# Mutations at the interface of a minibinder and an EF-hand protein

The starting design was a helical minibinder of 89 residues, modelled against an EF-hand domain-containing protein from Pentapetalae. All structures and binding outcomes described here were computed, and none was measured.

Target sequence: MDKVAQYERVFNHFDANGDGKISPLELQQCVRAIGGELSLTEAEVAVEHLDSDGDGLLCLDDFVKFVDGGREEEKVNDLKEAFNMYVMDDGCGFSCITPKSLKRMLSRLGESKSVDDCKVMISRFDLNGDGVLNFDEFKVMML

Starting design: SLVEKYALILLEIVMNEIKKKIPEEFYDLLYFNLAYIYLRIQKIIRKFIKEAGDSSEETIKKIIKDLRFIVEIKRLTLQQTLSIKRNAN

Co-folded model of the target and the binder:
């Protein structure tokens, strides 16, 4: 199932009156029903920022832009930038994530893992079994 | 920079909230997304700074407060995606 179909299903679940739009109250109810918490004030701010036609309601296109965050081309560039954060600290010409570079990046971003833990993590997604992750393998894991 | 500082703060909040809601078997996948989520947060903060016309720390704090709704929606979307994968097994 593609992402647009998933977003449409979420959107339609919370469009209680079936008019193709979500009010701030409906957005709050949506978040609450899935186990989150969003105040009505926060929901009003969200709709205000995302409402393309200024009627105080979100349509599907507004919701998809909010959730998806941009164009596919921009996402690929962001993925390359993220991958390079793992690689740049090695100071070498190889474009691969290693257990050491993964440990270093996780620590920089606030997560503590041993090199051995990082080896296990890499092994779960290492398609060719060489103990490192290339960009194609990294890209497949992105949510 | 102030953007990087507040992006790290929001990243920690996002990660902790997502971990509460997903099975432990997906934590490694989430950790591989860490840098990507961090960069996305930075870009969103910078976009809101441009729209506000002000890069002061007070403005960035307001942006972070406003971005909590983005965090919740992204978390819920991820939770639905993982639930679909789980049901497919």
């Amino acid at each position: 199932m593609d992402k647009v179909a998933q977003y449409e299903r979420v959107f339609n679940h919370f469009d209680a009156n079936g008019d193709g739009k979500i009010s701030p109250l409906e957005l709050q109810q949506c978040v609450r029903a899935i186990g989150g918490e969003l105040s009505l004030t926060e929901a009003e701010v969200a709709v205000e920022h995302l409402d393309s036609d200024g009627d105080g309601l979100l349509c599907l296109d507004d919701f998809v832009k909010f959730v998806d965050g941009g164009r596919e081309e921009e996402k690929v560039n962001d993925l390359k930038e993220a991958f390079n954060m793992y690689v740049m600290d090695d100071g070498c010409g190889f474009s691969c994530i290693t257990p050491k570079s993964l440990k270093r990046m996780l620590s920089r971003l606030g997560e503590s893992k041993s090199v051995d833990d990082c080896k296990v993590m890499i092994s779960r997604f290492d398609l060719n079994g060489d103990g490192v992750l290339n960009f194609d393998e990294f890209k497949v894991m992105m949510l | 920079s102030l953007v990087e500082k507040y992006a790290l703060i929001l990243l920690e909040i996002v990660m902790n909230e997502i971990k509460k809601k997903i099975p432990e078997e997906f934590y490694d996948l989430l950790y591989f997304n860490l840098a990507y989520i961090y960069l996305r947060i930075q870009k969103i903060i910078r976009k809101f700074i441009k729209e506000a016309g002000d890069s002061s720390e007070e403005t960035i704090k307001k942006i972070i407060k406003d971005l909590r709704f983005i965090v919740e929606i992204k978390r819920l979307t991820l939770q639905q995606t993982l639930s679909i994968k789980r049901n497919a097994n």

Binder helix 2 lay along the target's C-terminal half, meeting hydrophobic residues as well as Asp78 and Arg124. Helix 1 touched target Leu109 and Glu111, while helix 4 lay mainly against the N-terminal half. Each mutant was made from the best design so far and compared with it, and only predicted improvements were carried forward.

## Salt bridges and the hydrophobic pocket

With lysine 19 to glycine in place, predicted binding was weaker than for the starting design. This helix 1 lysine had formed a salt bridge with target Glu111, and the mutant could not be placed reliably. Either the lost charge pair or glycine's poor helix propensity may have contributed.

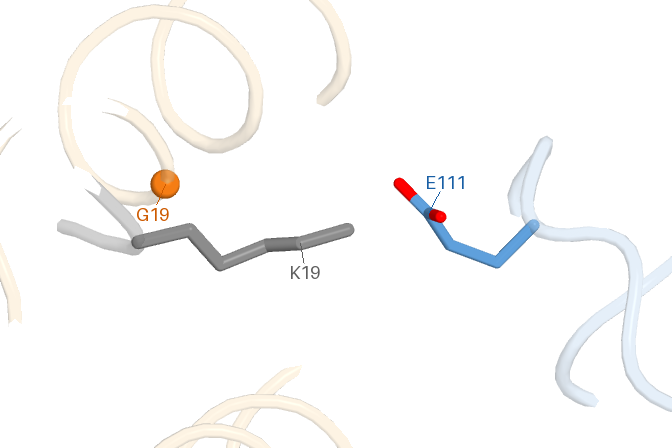
Lysine 19 to glycine near target Glu111, with the old side chain gray, the new one orange and target residues blue. In every panel, a dashed line is a polar contact in that particular model; a bond that most other predictions lack is treated as absent in the text.

Introduced into helix 2, phenylalanine 32 to lysine severely compromised predicted affinity. The ring had filled a pocket of target Leu102, Met121, Ile122, Phe125, Leu133 and Met141. No dependable complex emerged, plausibly because burying a charge among these nonpolar residues is costly.

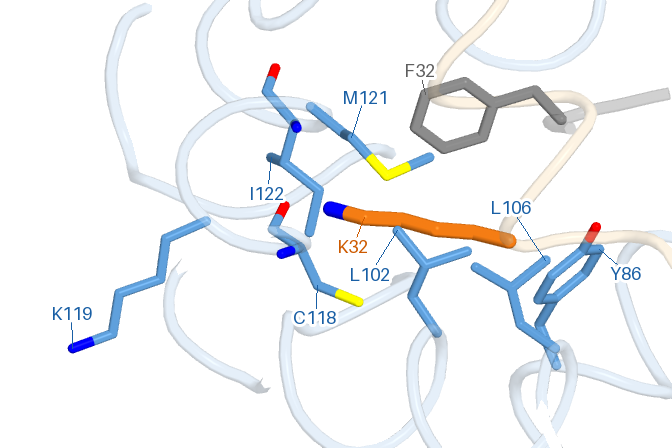
Phenylalanine 32 to lysine, overlaid on the earlier pose, with target Tyr86, Leu102, Met121 and Ile122.

Predicted affinity for the aspartate 28 to asparagine mutant went down. The helix 2 aspartate had rested against target Met121 and paired with Arg124. The mutant's placement was uncertain, but a short, neutral amide probably made a poorer partner for the arginine.

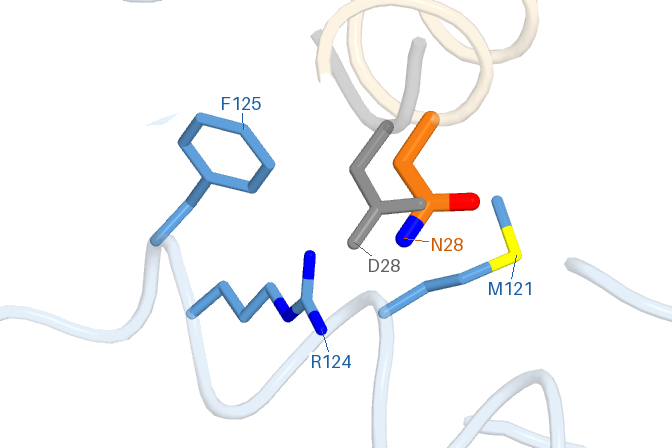
Aspartate 28 to asparagine beside target Met121, Arg124 and Phe125.

## Helix 4 and its neighbours across the interface

For the mutant combining leucine 11 to methionine and isoleucine 73 to lysine, computed affinity fell. Methionine preserved the helix 1 contact with target Leu109. On helix 4, however, the lysine found no stable partner, and both it and binder Ile70 were off target Phe66 in the shifted pose. Lost hydrophobic packing was a likely cause, although neither mutation was tested alone.

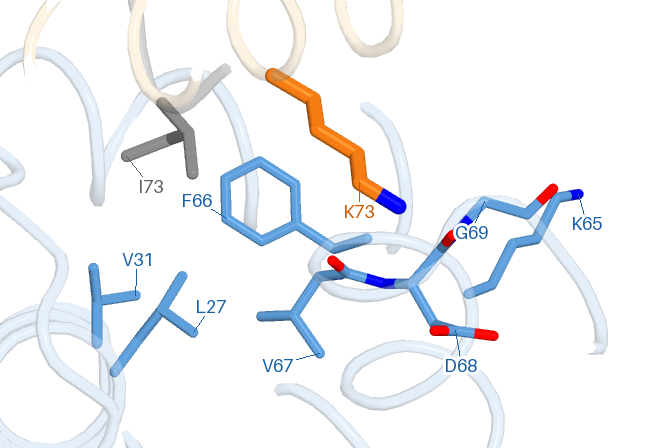
Isoleucine 73 to lysine near target Val31, Phe66 and Val67.

In silico, phenylalanine 69 to serine left affinity essentially unaltered. This helix 4 position exchanged target Ala46 for Glu42, and contacts appeared elsewhere, including binder Ala35 with target Met85. The aromatic ring thus seemed dispensable.

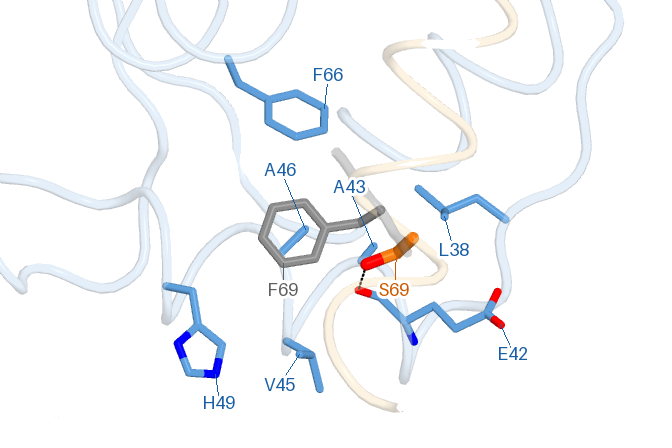
Phenylalanine 69 to serine near target Glu42, Val45 and Ala46.

With leucine 39 to alanine and isoleucine 84 to histidine in place, modelled binding was much weaker. Leu39 on helix 2 had covered target Glu81, Ala82 and Met85, while Ile84 on helix 4 had touched target Gln6. Both mutations removed aliphatic surface, but their effects could not be separated, and no reliable pose was obtained.

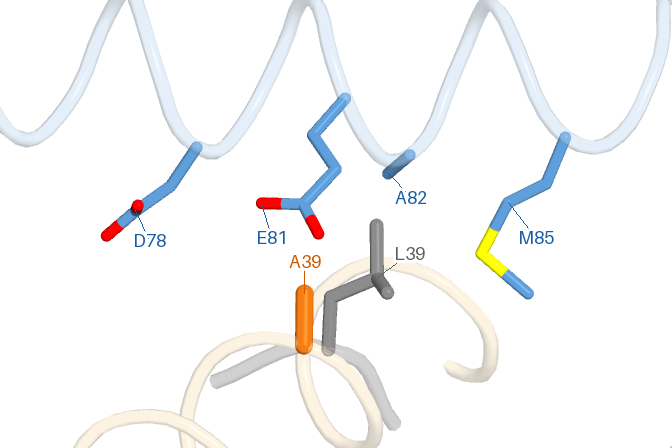
Leucine 39 to alanine beside target Asp78, Glu81, Ala82 and Met85.

Introduced together, asparagine 33 to valine and leucine 76 to methionine compromised predicted affinity. Asn33 on helix 2 had hydrogen-bonded to the backbone of target Met141 and Leu143, and Leu76 on helix 4 had met target Ile34. A valine side chain cannot form such bonds, but the binding mode was unresolved and either mutation could have been responsible.

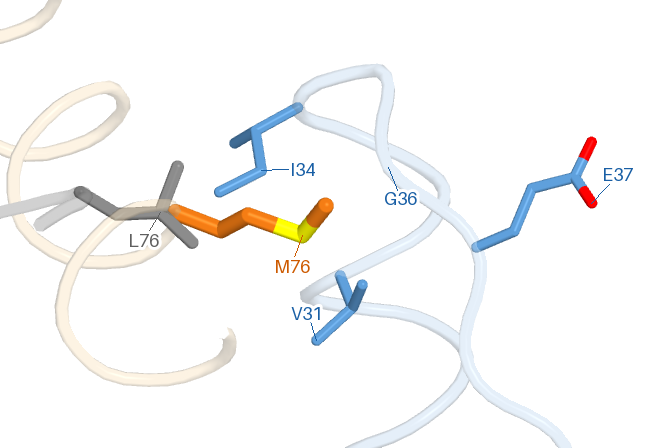
Leucine 76 to methionine near target Val31, Ile34 and Gly36.

Predicted affinity for the arginine 75 to tyrosine mutant stayed about the same. Neither side chain at this helix 4 position engaged the target consistently, which may explain the indifference.

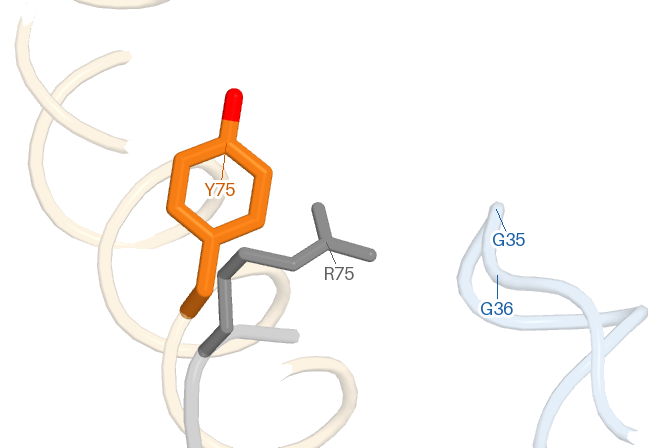
Arginine 75 to tyrosine near target Gly35 and Gly36.

For the mutant carrying phenylalanine 69 to arginine and isoleucine 84 to glutamate, expected affinity fell. The arginine gave up target Ala46 and only grazed Thr41 and Val45, while the glutamate lost target Gln6. The binder moved, taking its Ile70 off target Phe66 as its Lys74 came into contact there. Because serine had been tolerated at position 69, loss of the ring alone was an unlikely explanation.

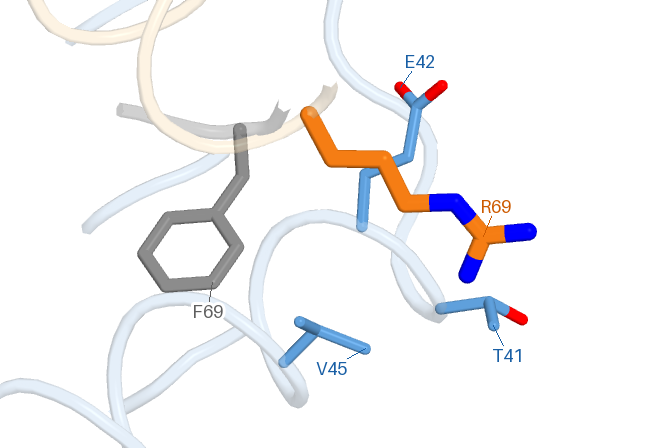
Phenylalanine 69 to arginine, with the old binder overlaid on the new pose, near target Thr41, Glu42 and Val45.

## Along helix 2

With aspartate 28 to glutamine and asparagine 33 to tyrosine in place, predicted binding roughly matched the best design so far. In a shifted pose, the glutamine hydrogen-bonded to target Arg124, and the tyrosine bonded to the backbone of target Met142 instead of Met141 and Leu143. Glutamine's longer reach may have let it stand in for the salt bridge where asparagine had not, although the tyrosine could also have compensated.

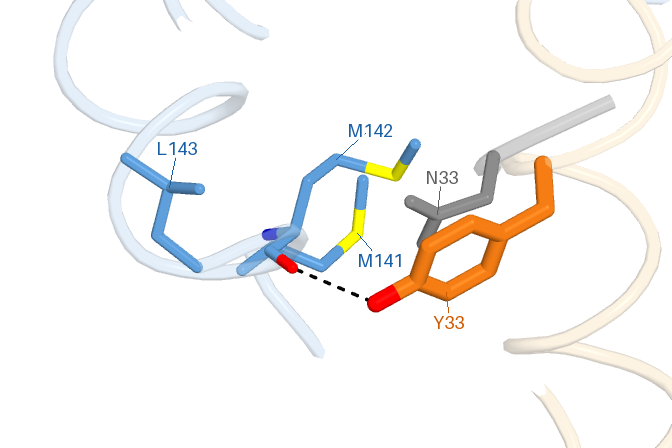
Asparagine 33 to tyrosine beside target Met141, Met142 and Leu143.

Introduced into helix 2, phenylalanine 26 to aspartate greatly improved predicted affinity and was carried forward. Neither residue made lasting contact with the target, so direct contacts did not explain the gain. The binder repositioned: its Ala35 reached target Met85, its Leu67 and Arg68 reached target Val45, and its Ile70 left target Phe66. An aspartate near a helix's N-terminus can stabilize it, which might have favored this arrangement.

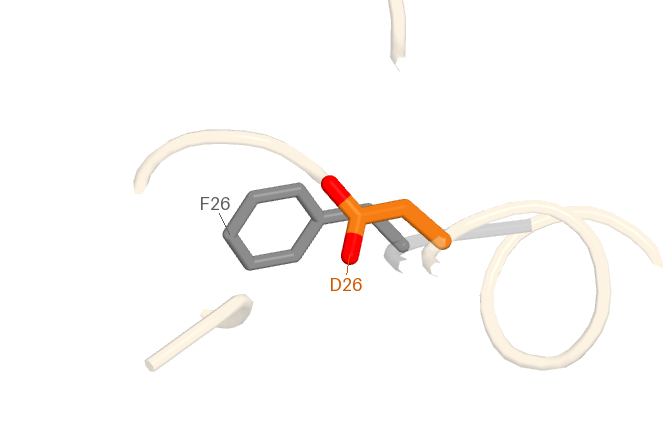
Phenylalanine 26 to aspartate, with no target residue near enough to be drawn.

Predicted affinity for the mutant with aspartate 28 to isoleucine and isoleucine 49 to methionine went down sharply from that of the Asp26 design. Binder Ile28 lay against target Met121, Arg124 and Phe125 but could not form the salt bridge. Position 49, farther along helix 2, had no stable target contact before or after. The pose changed, and helix 4 lost contacts with target Glu42 and Val45.

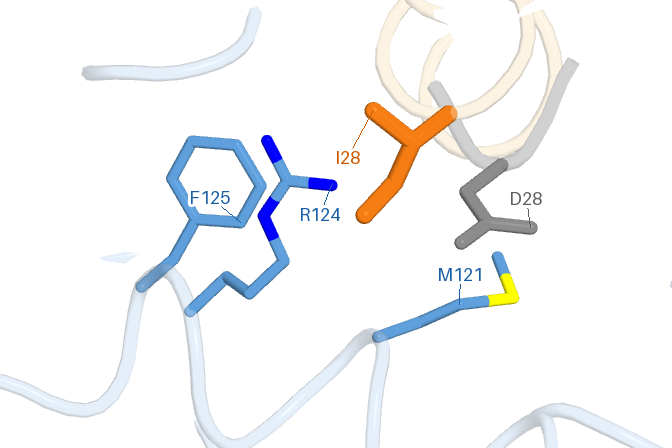
Aspartate 28 to isoleucine in the double mutant, beside target Met121, Arg124 and Phe125.

For aspartate 28 to isoleucine alone, computed affinity fell steeply relative to the best design so far. The same salt bridge and helix 4 contacts disappeared, showing that this mutation sufficed without the methionine. Added packing against target Phe125 apparently could not replace a polar interaction with Arg124.

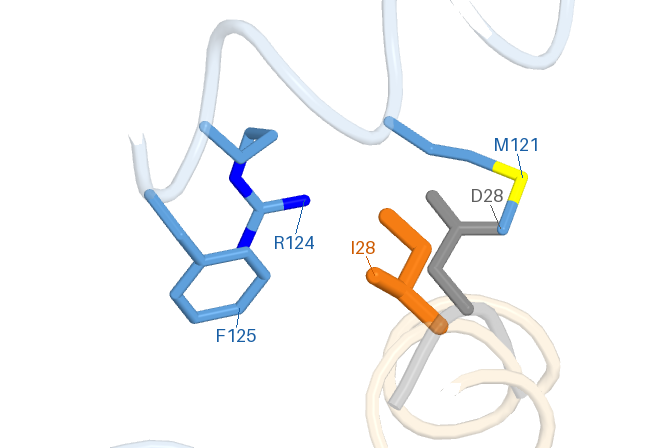
Aspartate 28 to isoleucine alone, beside target Met121, Arg124 and Phe125.

In silico, leucine 29 to serine with arginine 40 to lysine greatly lowered affinity. The lysine kept the salt bridge to target Asp78 and added a hydrogen bond to the Gly69 backbone. The serine only brushed target Phe125 and Met141, where leucine had nestled, and helix 4 contacts rearranged as the pose shifted. Lost hydrophobic bulk seemed the likelier cause, though it was not isolated.

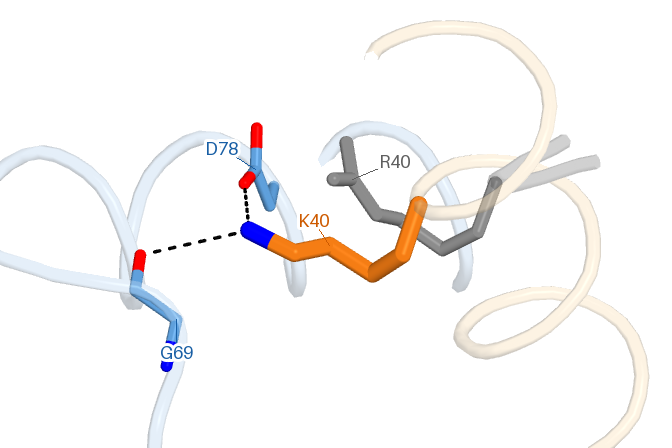
Arginine 40 to lysine near target Gly69 and Asp78.

With tyrosine 36 to arginine and leucine 82 to phenylalanine in place, modelled binding was about as strong as before. The arginine lost packing against target Asp78 but retained Leu79 and Met142, presumably through its aliphatic stem. On helix 4, the phenylalanine kept target Tyr7 and traded Ile34 for Gln6.

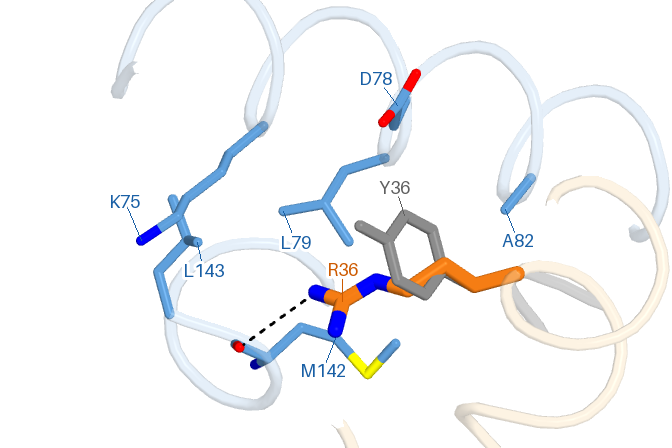
Tyrosine 36 to arginine near target Asp78, Leu79 and Met142.

Introduced as a pair, leucine 29 to glutamine and glutamate 72 to isoleucine compromised expected affinity. The glutamine still touched target Phe125 and reached Leu143, but replaced packing against Met141 with a hydrogen bond to its backbone. Position 72 on helix 4 remained peripheral. This again suggested, without proving, a preference for nonpolar bulk at position 29.

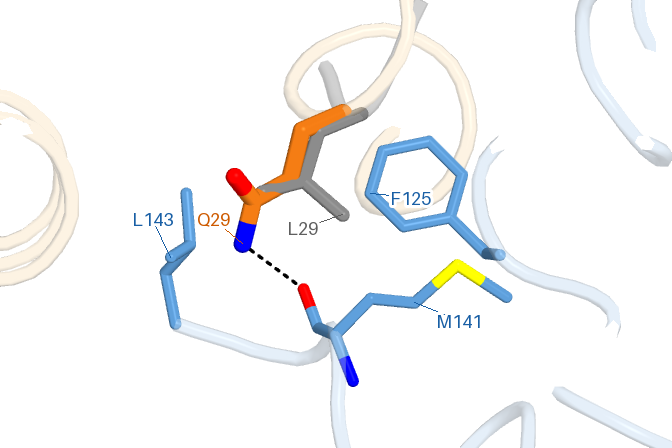
Leucine 29 to glutamine beside target Phe125, Met141 and Leu143.

## The pocket and the flanking helices

Predicted affinity for the mutant with phenylalanine 32 to glutamine and asparagine 87 to leucine stayed about the same. The glutamine lost target Leu102, Ile122 and Leu133 but kept Met121, Phe125 and Met141, adding a hydrogen bond to the Met121 backbone. On helix 4, the leucine touched target Met141 without asparagine's hydrogen bond. The pocket seemed to accept a neutral amide more readily than lysine, unless the leucine masked a cost.

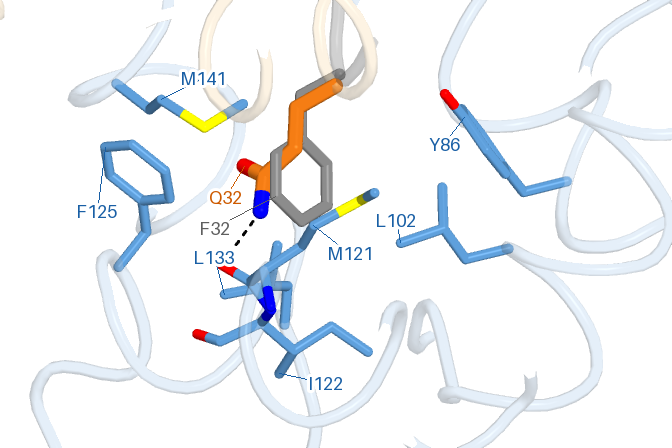
Phenylalanine 32 to glutamine among target Tyr86, Met121, Phe125 and Met141.

For the mutant with methionine 15 to arginine and leucine 67 to lysine, computed affinity rose, and both mutations were kept. On helix 1, methionine had scarcely reached target Glu111, whereas arginine formed a salt bridge with it and a hydrogen bond to the Leu109 backbone. On helix 4, position 67 exchanged packing against target Val45 for packing and a hydrogen bond with Thr41. These polar contacts may have outweighed binder Leu34's separation from target Leu106, Leu109 and Glu111, but neither mutation could be credited alone.

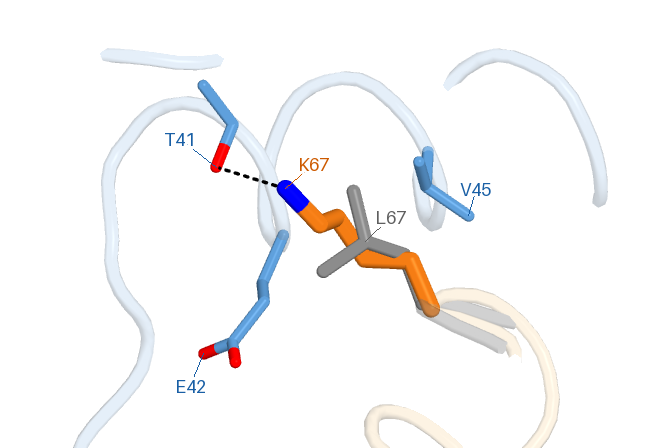
Leucine 67 to lysine near target Thr41, Glu42 and Val45.

## The interface as a whole

The best design overall carried phenylalanine 26 to aspartate, methionine 15 to arginine and leucine 67 to lysine. Its interface was modelled with confidence, and its predicted binding was far stronger than at the start.

Final design: SLVEKYALILLEIVRNEIKKKIPEEDYDLLYFNLAYIYLRIQKIIRKFIKEAGDSSEETIKKIIKDKRFIVEIKRLTLQQTLSIKRNAN

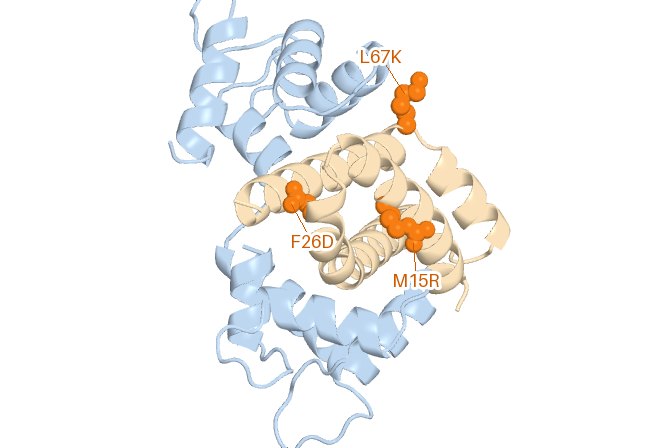
The final complex, with the target pale blue, the binder pale orange and side chains differing from the start as orange spheres.

The predictions favored a hydrophobic core on binder helix 2, with Leu29 and Phe32 against target Phe125 and Met141. Leu39 was also retained, although the evidence at positions 29 and 39 came only from double mutants. Complementary charges surrounded this core: binder Asp28 faced target Arg124, binder Arg40 and Lys43 faced target Asp78, and binder Arg15 and Lys19 faced target Glu111. Aspartate was favored over phenylalanine at position 26, outside the contact surface, and binder Lys67, introduced with Arg15, supplied a hydrogen bond to target Thr41.

The predictions argued against lysine in the pocket at position 32, glycine at 19, and isoleucine or asparagine at 28, where a polar group able to engage target Arg124 appeared necessary. More tentatively, they disfavored polar residues at 29, a small side chain at 39 and lysine at 73.